Interviewer: The target is a bacterial retron-type RNA-directed DNA polymerase.

Target sequence: MQTQGNRKIWYSLYGRMLERPRLEAAFRKVKAANGAPGVDGVSVKAFADRLAEQLDVLVKELKDKSYRPLPVLRVEIPKDGGGVRKLGIPSVRDRVVQQALLDILNPILTPLKKA

Starting binder: DESPYKEGLAVQEFFGSLIVPFANEDEKALEKFFKKYSVKKMKKHLKAHKRNVKLNALYDKAMGGAFDDDQ

Here is the predicted structure of the unmutated complex.
């Protein structure tokens, strides 16, 4: 893949991700998928209860260039046959950013379903 | 089984590696990012992200059941 030829598309991605409606749409997907809190202990419900404030902080950090993903929380899921399956759980705020990026990246990386 | 955890670490690193250089508008970091992540690798991490979401939901349900079993 020639990544250099796609640089202009990639440079615009960050600005699009910052758009408030994109982050709100991303959170709706995170909420629908549900899931446990990460290392910061903030649940999906807690994030939703203060959604406007949570997104304002996130947008500010993204614009300020101070946003950094938190570490994932390592947890264990029991397997039916015994033993455990290990999982890393991102924070809800990081899942919102990841989902917003996913929503932008999917069309670029799978551009033509009918081509 | 460490595989889903290692996938989760790699997914977090992938998204973090993308966000930080774009936030800083750092062309050098962006070029480094594109040298590390081919389109094929990006697609692999997006699939791994979807698996992480599903497993997180399963874990959350299990924890809700564990909380309901209050001793």
């Amino acid at each position: 893949m020639q990544t250099q030829g796609n640089r202009k598309i990639w440079y615009s991605l960050y600005g699009r991700m910052l758009e408030r409606p994109r982050l709100e749409a991303a959170f709706r997907k995170v909420k629908a998928a549900n899931g446990a809190p990460g290392v910061d202990g903030v649940s999906v419900k807690a994030f939703a209860d203060r959604l406007a404030e949570q997104l304002d902080v996130l947008v500010k950090e993204l614009k300020d260039k101070s946003y950094r993903p938190l570490p994932v929380l390592r947890v264990e899921i029991p397997k039916d046959g015994g033993g455990v399956r290990k999982l890393g759980i991102p924070s809800v705020r990081d899942r919102v950013v990841q989902q917003a990026l996913l929503d932008i990246l999917n069309p670029i990386l799978t551009p033509l379903k009918k081509a | 089984d460490e595989s889903p955890y290692k996938e989760g670490l790699a997914v977090q690193e992938f998204f973090g590696s993308l966000i930080v250089p774009f936030a800083n508008e750092d062309e050098k970091a962006l070029e480094k990012f594109f040298k590390k992540y081919s389109v094929k690798k990006m697609k692999k991490h997006l699939k791994a992200h979807k698996r992480n979401v599903k497993l997180n939901a399963l874990y959350d349900k299990a924890m809700g059941g564990a909380f309901d079993d209050d001793q």

All structures here are computed, so every effect on binding is a prediction rather than a measurement.

What does F22L do in the binder's first helix?

Designer: It is predicted to improve binding, and this mutant becomes the working design. Leucine keeps phenylalanine's contacts with target W10 and Y14 and adds Y11, so a smaller, branched side chain may fit this aromatic patch better. Elsewhere, binder E31 loses its salt bridge to target R7.

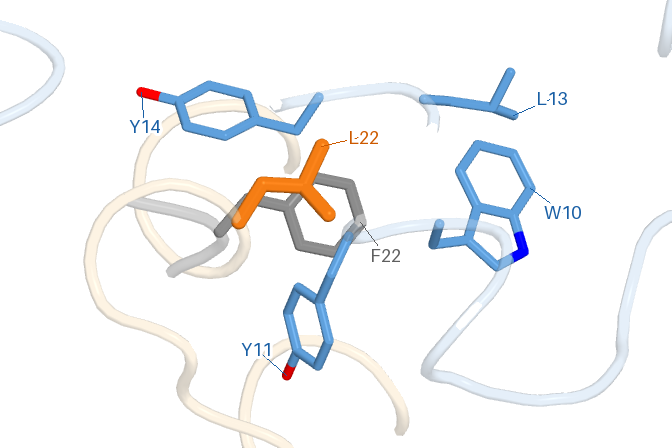
F22L, with the old side chain in gray, the new one in orange, and target W10, Y11, L13 and Y14 in blue. These views use one predicted model apiece and draw its polar contacts as dashes; the text counts only contacts that most of the models share.

Interviewer: What about N24D, further along that helix?

Designer: Predicted binding stays about the same, so N24 remains. Aspartate still rests against target K65 and adds a salt bridge to R68, but the cost of shedding water may offset that attraction.

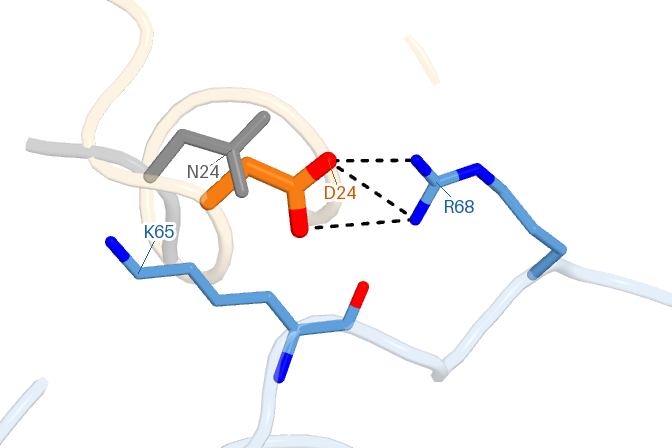
N24D beside target K65 and R68.

Interviewer: How does P4D+V39Y+L55S fare?

Designer: It is expected to make little difference and is not kept. In the first helix, D4 forms a salt bridge with target R85, where proline simply packed. In the third, Y39 touches target L109 as valine did, while S55 keeps target L87 but loses R85. Gains and losses could be cancelling.

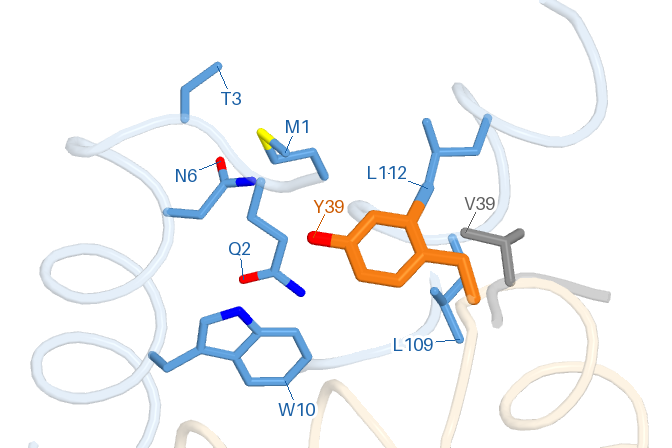
V39Y among target residues including W10, L109 and L112.

Interviewer: And Y5R, in the first helix?

Designer: That mutation is predicted to impair binding, so tyrosine stays. Y5 lies against target strand residues R74, K86, L87 and G88, with a backbone hydrogen bond to K86. Arginine holds no stable contact. It lacks the ring, and the positive charges on these strands probably repel it.

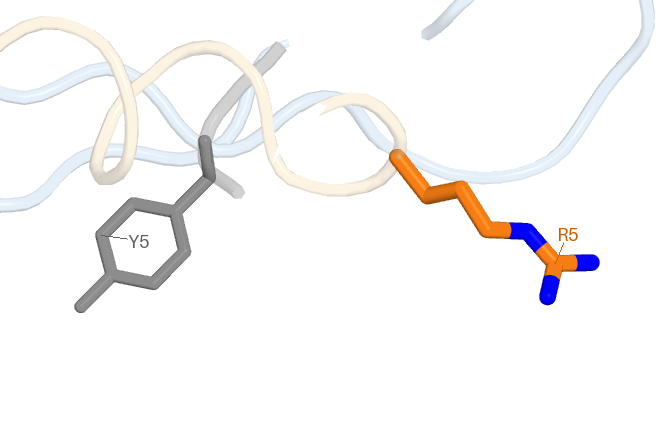
Y5R, with the previous binder overlaid on the mutant's pose and no target residues drawn.

Interviewer: What happens with H49M, in the third helix?

Designer: Expected binding hardly moves, and H49 is retained. Histidine touches target Q98, and the flexible methionine also reaches Q99 and L102. The broader contact brings no evident benefit.

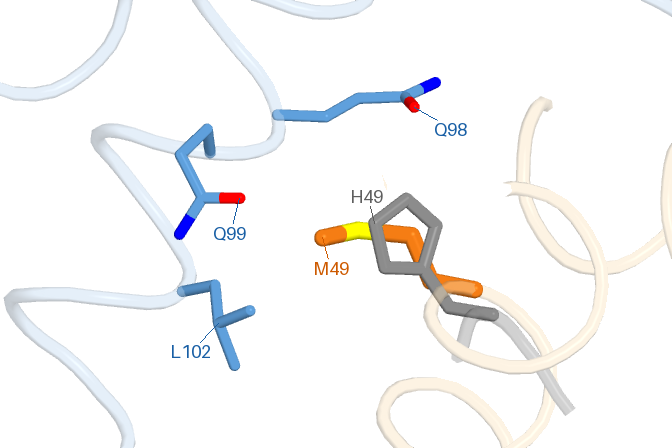
H49M with target Q98, Q99 and L102.

Interviewer: What about E25G+K43I+L46I?

Designer: The combination is expected to help, and all three enter the working design. In a binder loop, G25 gives up glutamate's contact with target Y11. In the third helix, I43 meets target K113, whereas lysine touched L109 and hydrogen-bonded to its backbone. I46 keeps target L102 and adds L105.

The first helix also changes partners: binder I19 gains target L18, binder V20 gains target K65, and binder L22 trades the aromatic patch for target L13. The binder may be settling differently, but no single mutation can take the credit.

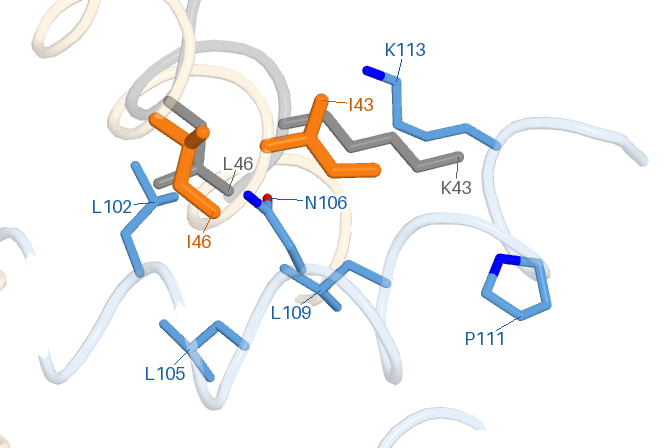
K43I+L46I near target L102, L105, L109 and K113.

Interviewer: How does N52Q, in the third helix, compare?

Designer: It is predicted to be roughly neutral, so N52 stays. Asparagine hydrogen-bonds to the backbone of target G88, while the longer glutamine only grazes L87 and G88. Binder Q12 also loses contact with target V72 and its hydrogen bond to Q98, suggesting these interactions are dispensable.

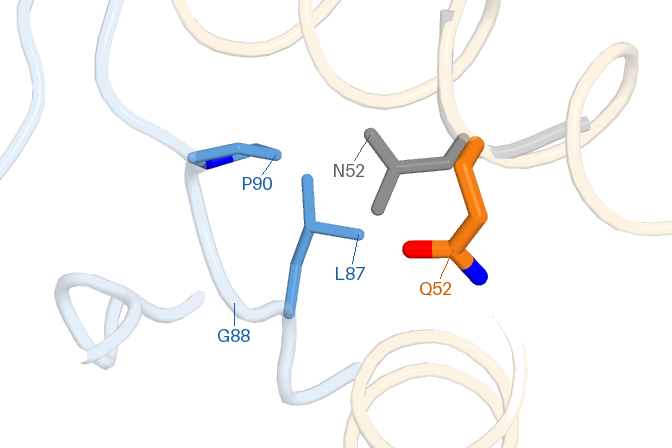
N52Q beside target L87, G88 and P90.

Interviewer: And E2D+F15L+I46E?

Designer: No real change in binding is expected, and the set is dropped. In the first helix, the shorter D2 touches target K86 but loses the salt bridges to R74 and K86. L15 keeps target Q98 and L101 and adds L102. E46 leaves target L102 and L105 for L109. Binder Q12 loses its hydrogen bonds to the target, while binder N24 gains one to K65, which may partly compensate.

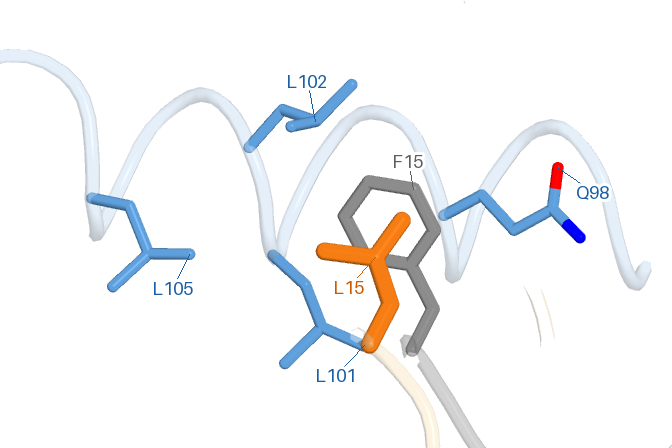
F15L with target Q98, L101, L102 and L105.

Interviewer: What does I46M do alone?

Designer: It leaves predicted binding about level, so I46 remains. Methionine keeps target L102 and L105 and extends to N106. Either hydrophobic side chain seems to suit these leucines.

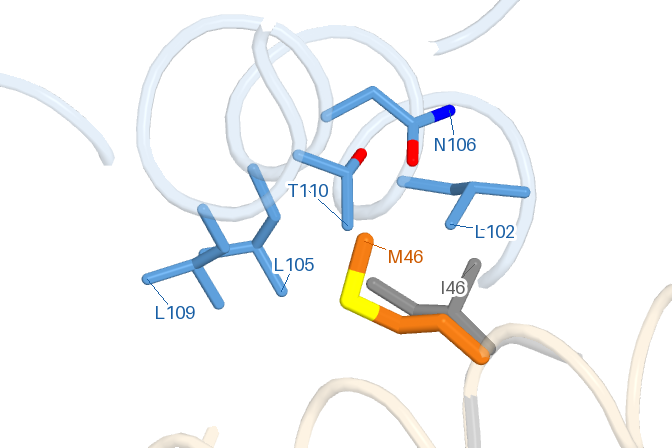
I46M near target L102, L105, N106 and L109.

Interviewer: What about F34T, in the second helix?

Designer: This is expected to hurt, and F34 stays. Phenylalanine nestles against target N6, I9, W10 and L13, with a backbone hydrogen bond to N6. Threonine merely brushes W10 and is probably too small and polar to cover this patch, even though binder L22 regains target W10 and Y14.

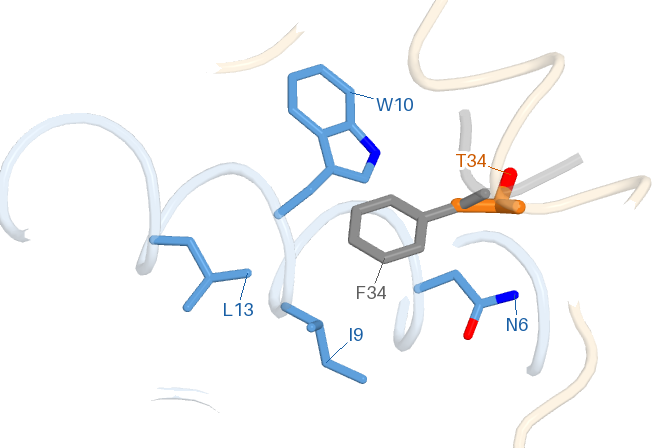
F34T with target N6, I9, W10 and L13.

Interviewer: How about L55M+N56S+A57R, all in the third helix?

Designer: Together they are predicted to impair binding, so none is kept. M55 preserves leucine's contacts with target R85 and L87, and R57 reaches the backbone of target A32 with a hydrogen bond that alanine lacked. S56, however, loses asparagine's close fit against target G35 and I89 and its hydrogen bond to the A36 backbone. That loss is a plausible cause, but it is not isolated, and first-helix contacts shift too.

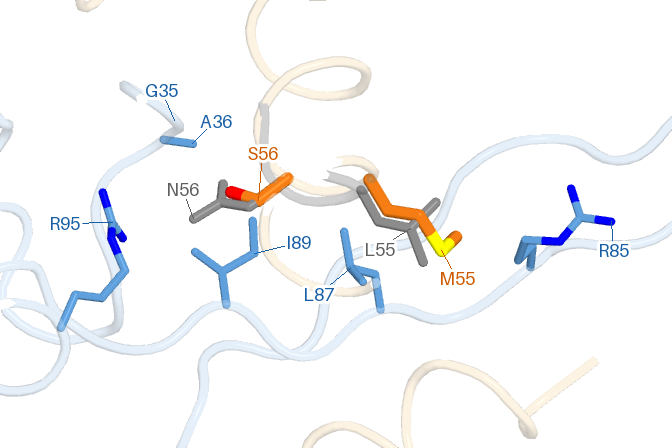
L55M+N56S near target G35, A36, R85, L87 and I89.

Interviewer: And L18F, in the binder's first helix?

Designer: The mutation is expected to hurt, so leucine remains. Both side chains touch target L101 and L105, but binder F34 loses its hold on target N6, and binder I46 loses target L105. The bulkier ring may push neighboring helices out of place.

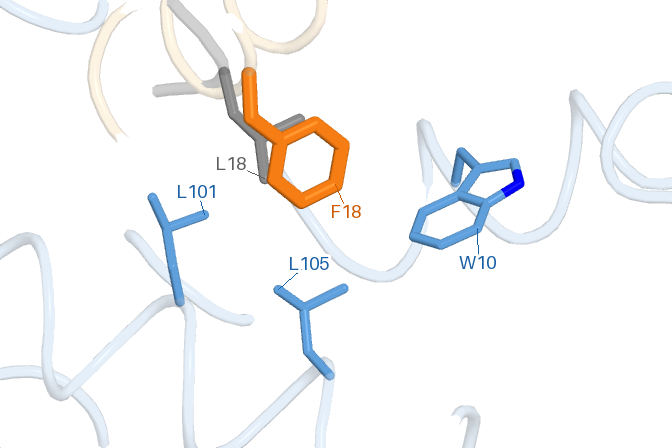
Binder L18F with target W10, L101 and L105.

Interviewer: What does I19A do next door?

Designer: It is predicted to improve binding and joins the working design. Isoleucine touches target L18, L62, Y67, V97 and L101, while alanine keeps only Y67. However, binder L22 regains target W10 and Y14 and forms a backbone hydrogen bond with G15. The smaller side chain may let the end of this helix sit closer, although binder F34 loses target N6 and I9.

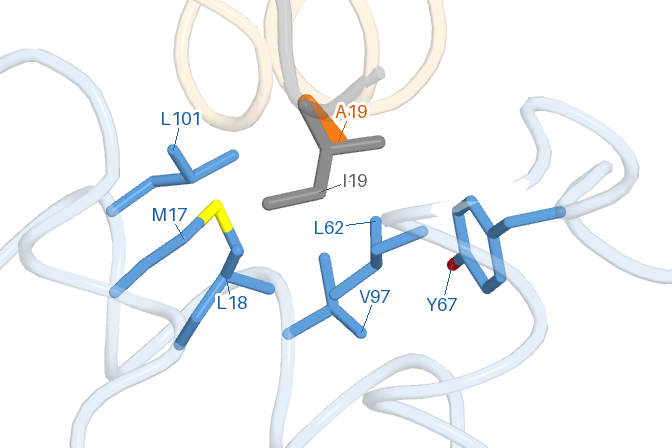
I19A among target M17, L18, L62, Y67, V97 and L101.

Interviewer: How does D60L fare in the third helix?

Designer: Predicted binding is essentially unchanged, and D60 stays. Both residues lie against target loop residues G35 and A36, so charge seems unimportant here. Elsewhere, binder D1 gains a salt bridge to target R85, while binder N52 loses its hydrogen bond to target G88.

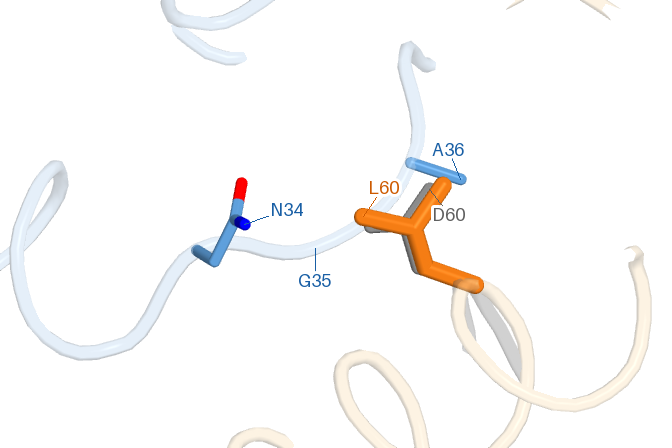
D60L beside target N34, G35 and A36.

Interviewer: What about E31D, in the second helix?

Designer: It is expected neither to help nor to hurt, so E31 remains. Neither acid makes a lasting target contact in this design, which likely explains the indifference.

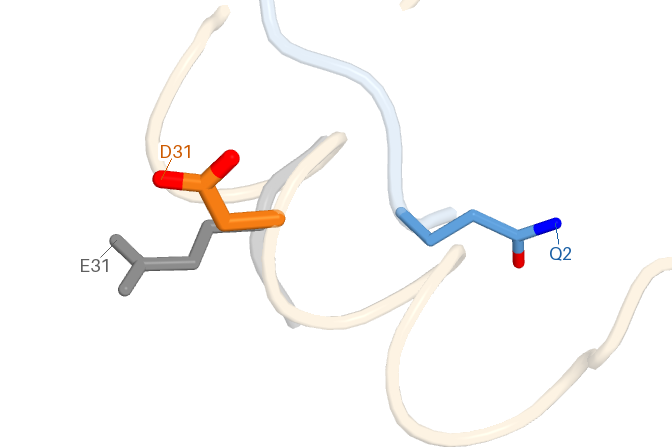
E31D with target Q2.

Interviewer: And A57L, in the third helix?

Designer: Binding is predicted to be similar, and alanine is retained. It only skims target A33 and G35. Leucine also skims N34, but apparently finds no pocket for its extra bulk.

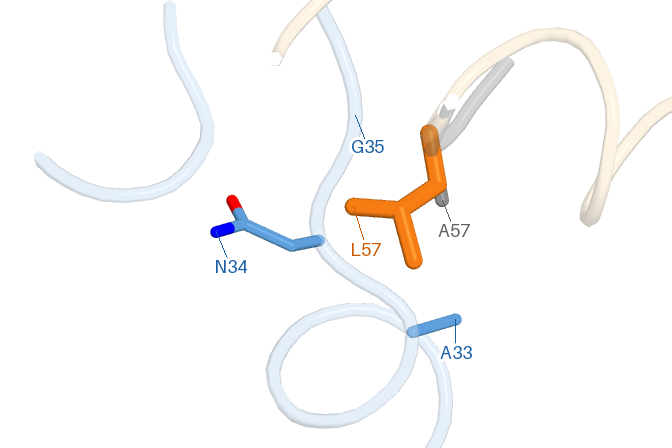
A57L near target A33, N34 and G35.

Interviewer: What happens with I43K, which restores the starting residue?

Designer: Little change in binding is expected, so I43 stays. Lysine trades target K113 for its earlier packing and hydrogen bond with L109, and binder V39 shifts from target L112 to L109. Isoleucine therefore seems unnecessary here, at least with A19 present.

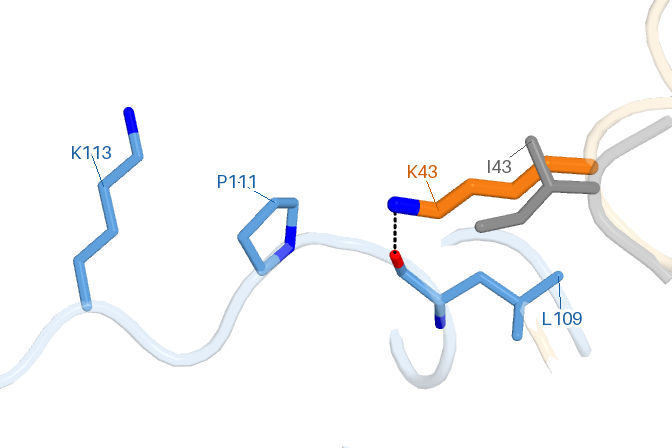
I43K with target L109, P111 and K113.

Interviewer: Which design ranks best overall?

Designer: The one carrying I19A+F22L+E25G+K43I+L46I. It is predicted to bind far better than the start, and its interface is modeled with confidence.

Its sequence: DESPYKEGLAVQEFFGSLAVPLANGDEKALEKFFKKYSVKKMIKHIKAHKRNVKLNALYDKAMGGAFDDDQ

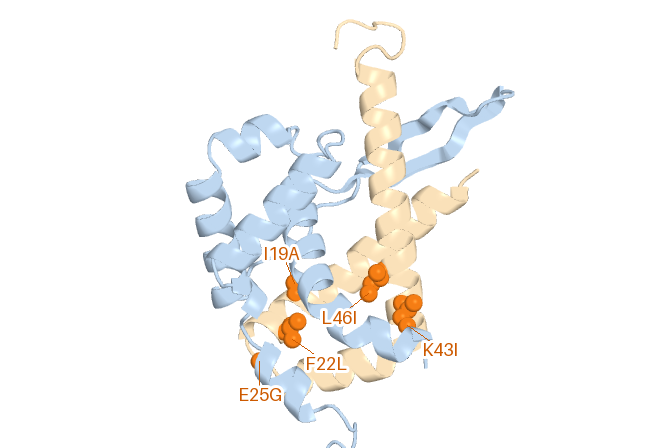
The final complex, with the target in pale blue, the binder in pale orange, and side chains that differ from the start as orange spheres.

Interviewer: What does this target want from a binder?

Designer: The predictions favor aromatic anchors at binder Y5, against the target strands around K86, and binder F34, against target W10. In the first helix they favor modest size: leucine at 18 against target L101 and L105, alanine at 19 against Y67, and leucine at 22 against W10 and Y14.

In the third helix, binder N56 is worth keeping for its hydrogen bond to target A36, though that evidence comes from a combined mutant, as does the support for binder G25 and I46. Binder Y59 covers target V75, I77 and I89, but is never varied.

The predictions argue against arginine at binder position 5, a small polar residue at 34, and extra bulk at 18, 19 or 22. Added contacts at 24, 46 or 49 bring little, so a side chain is best judged by how the whole interface fits around it.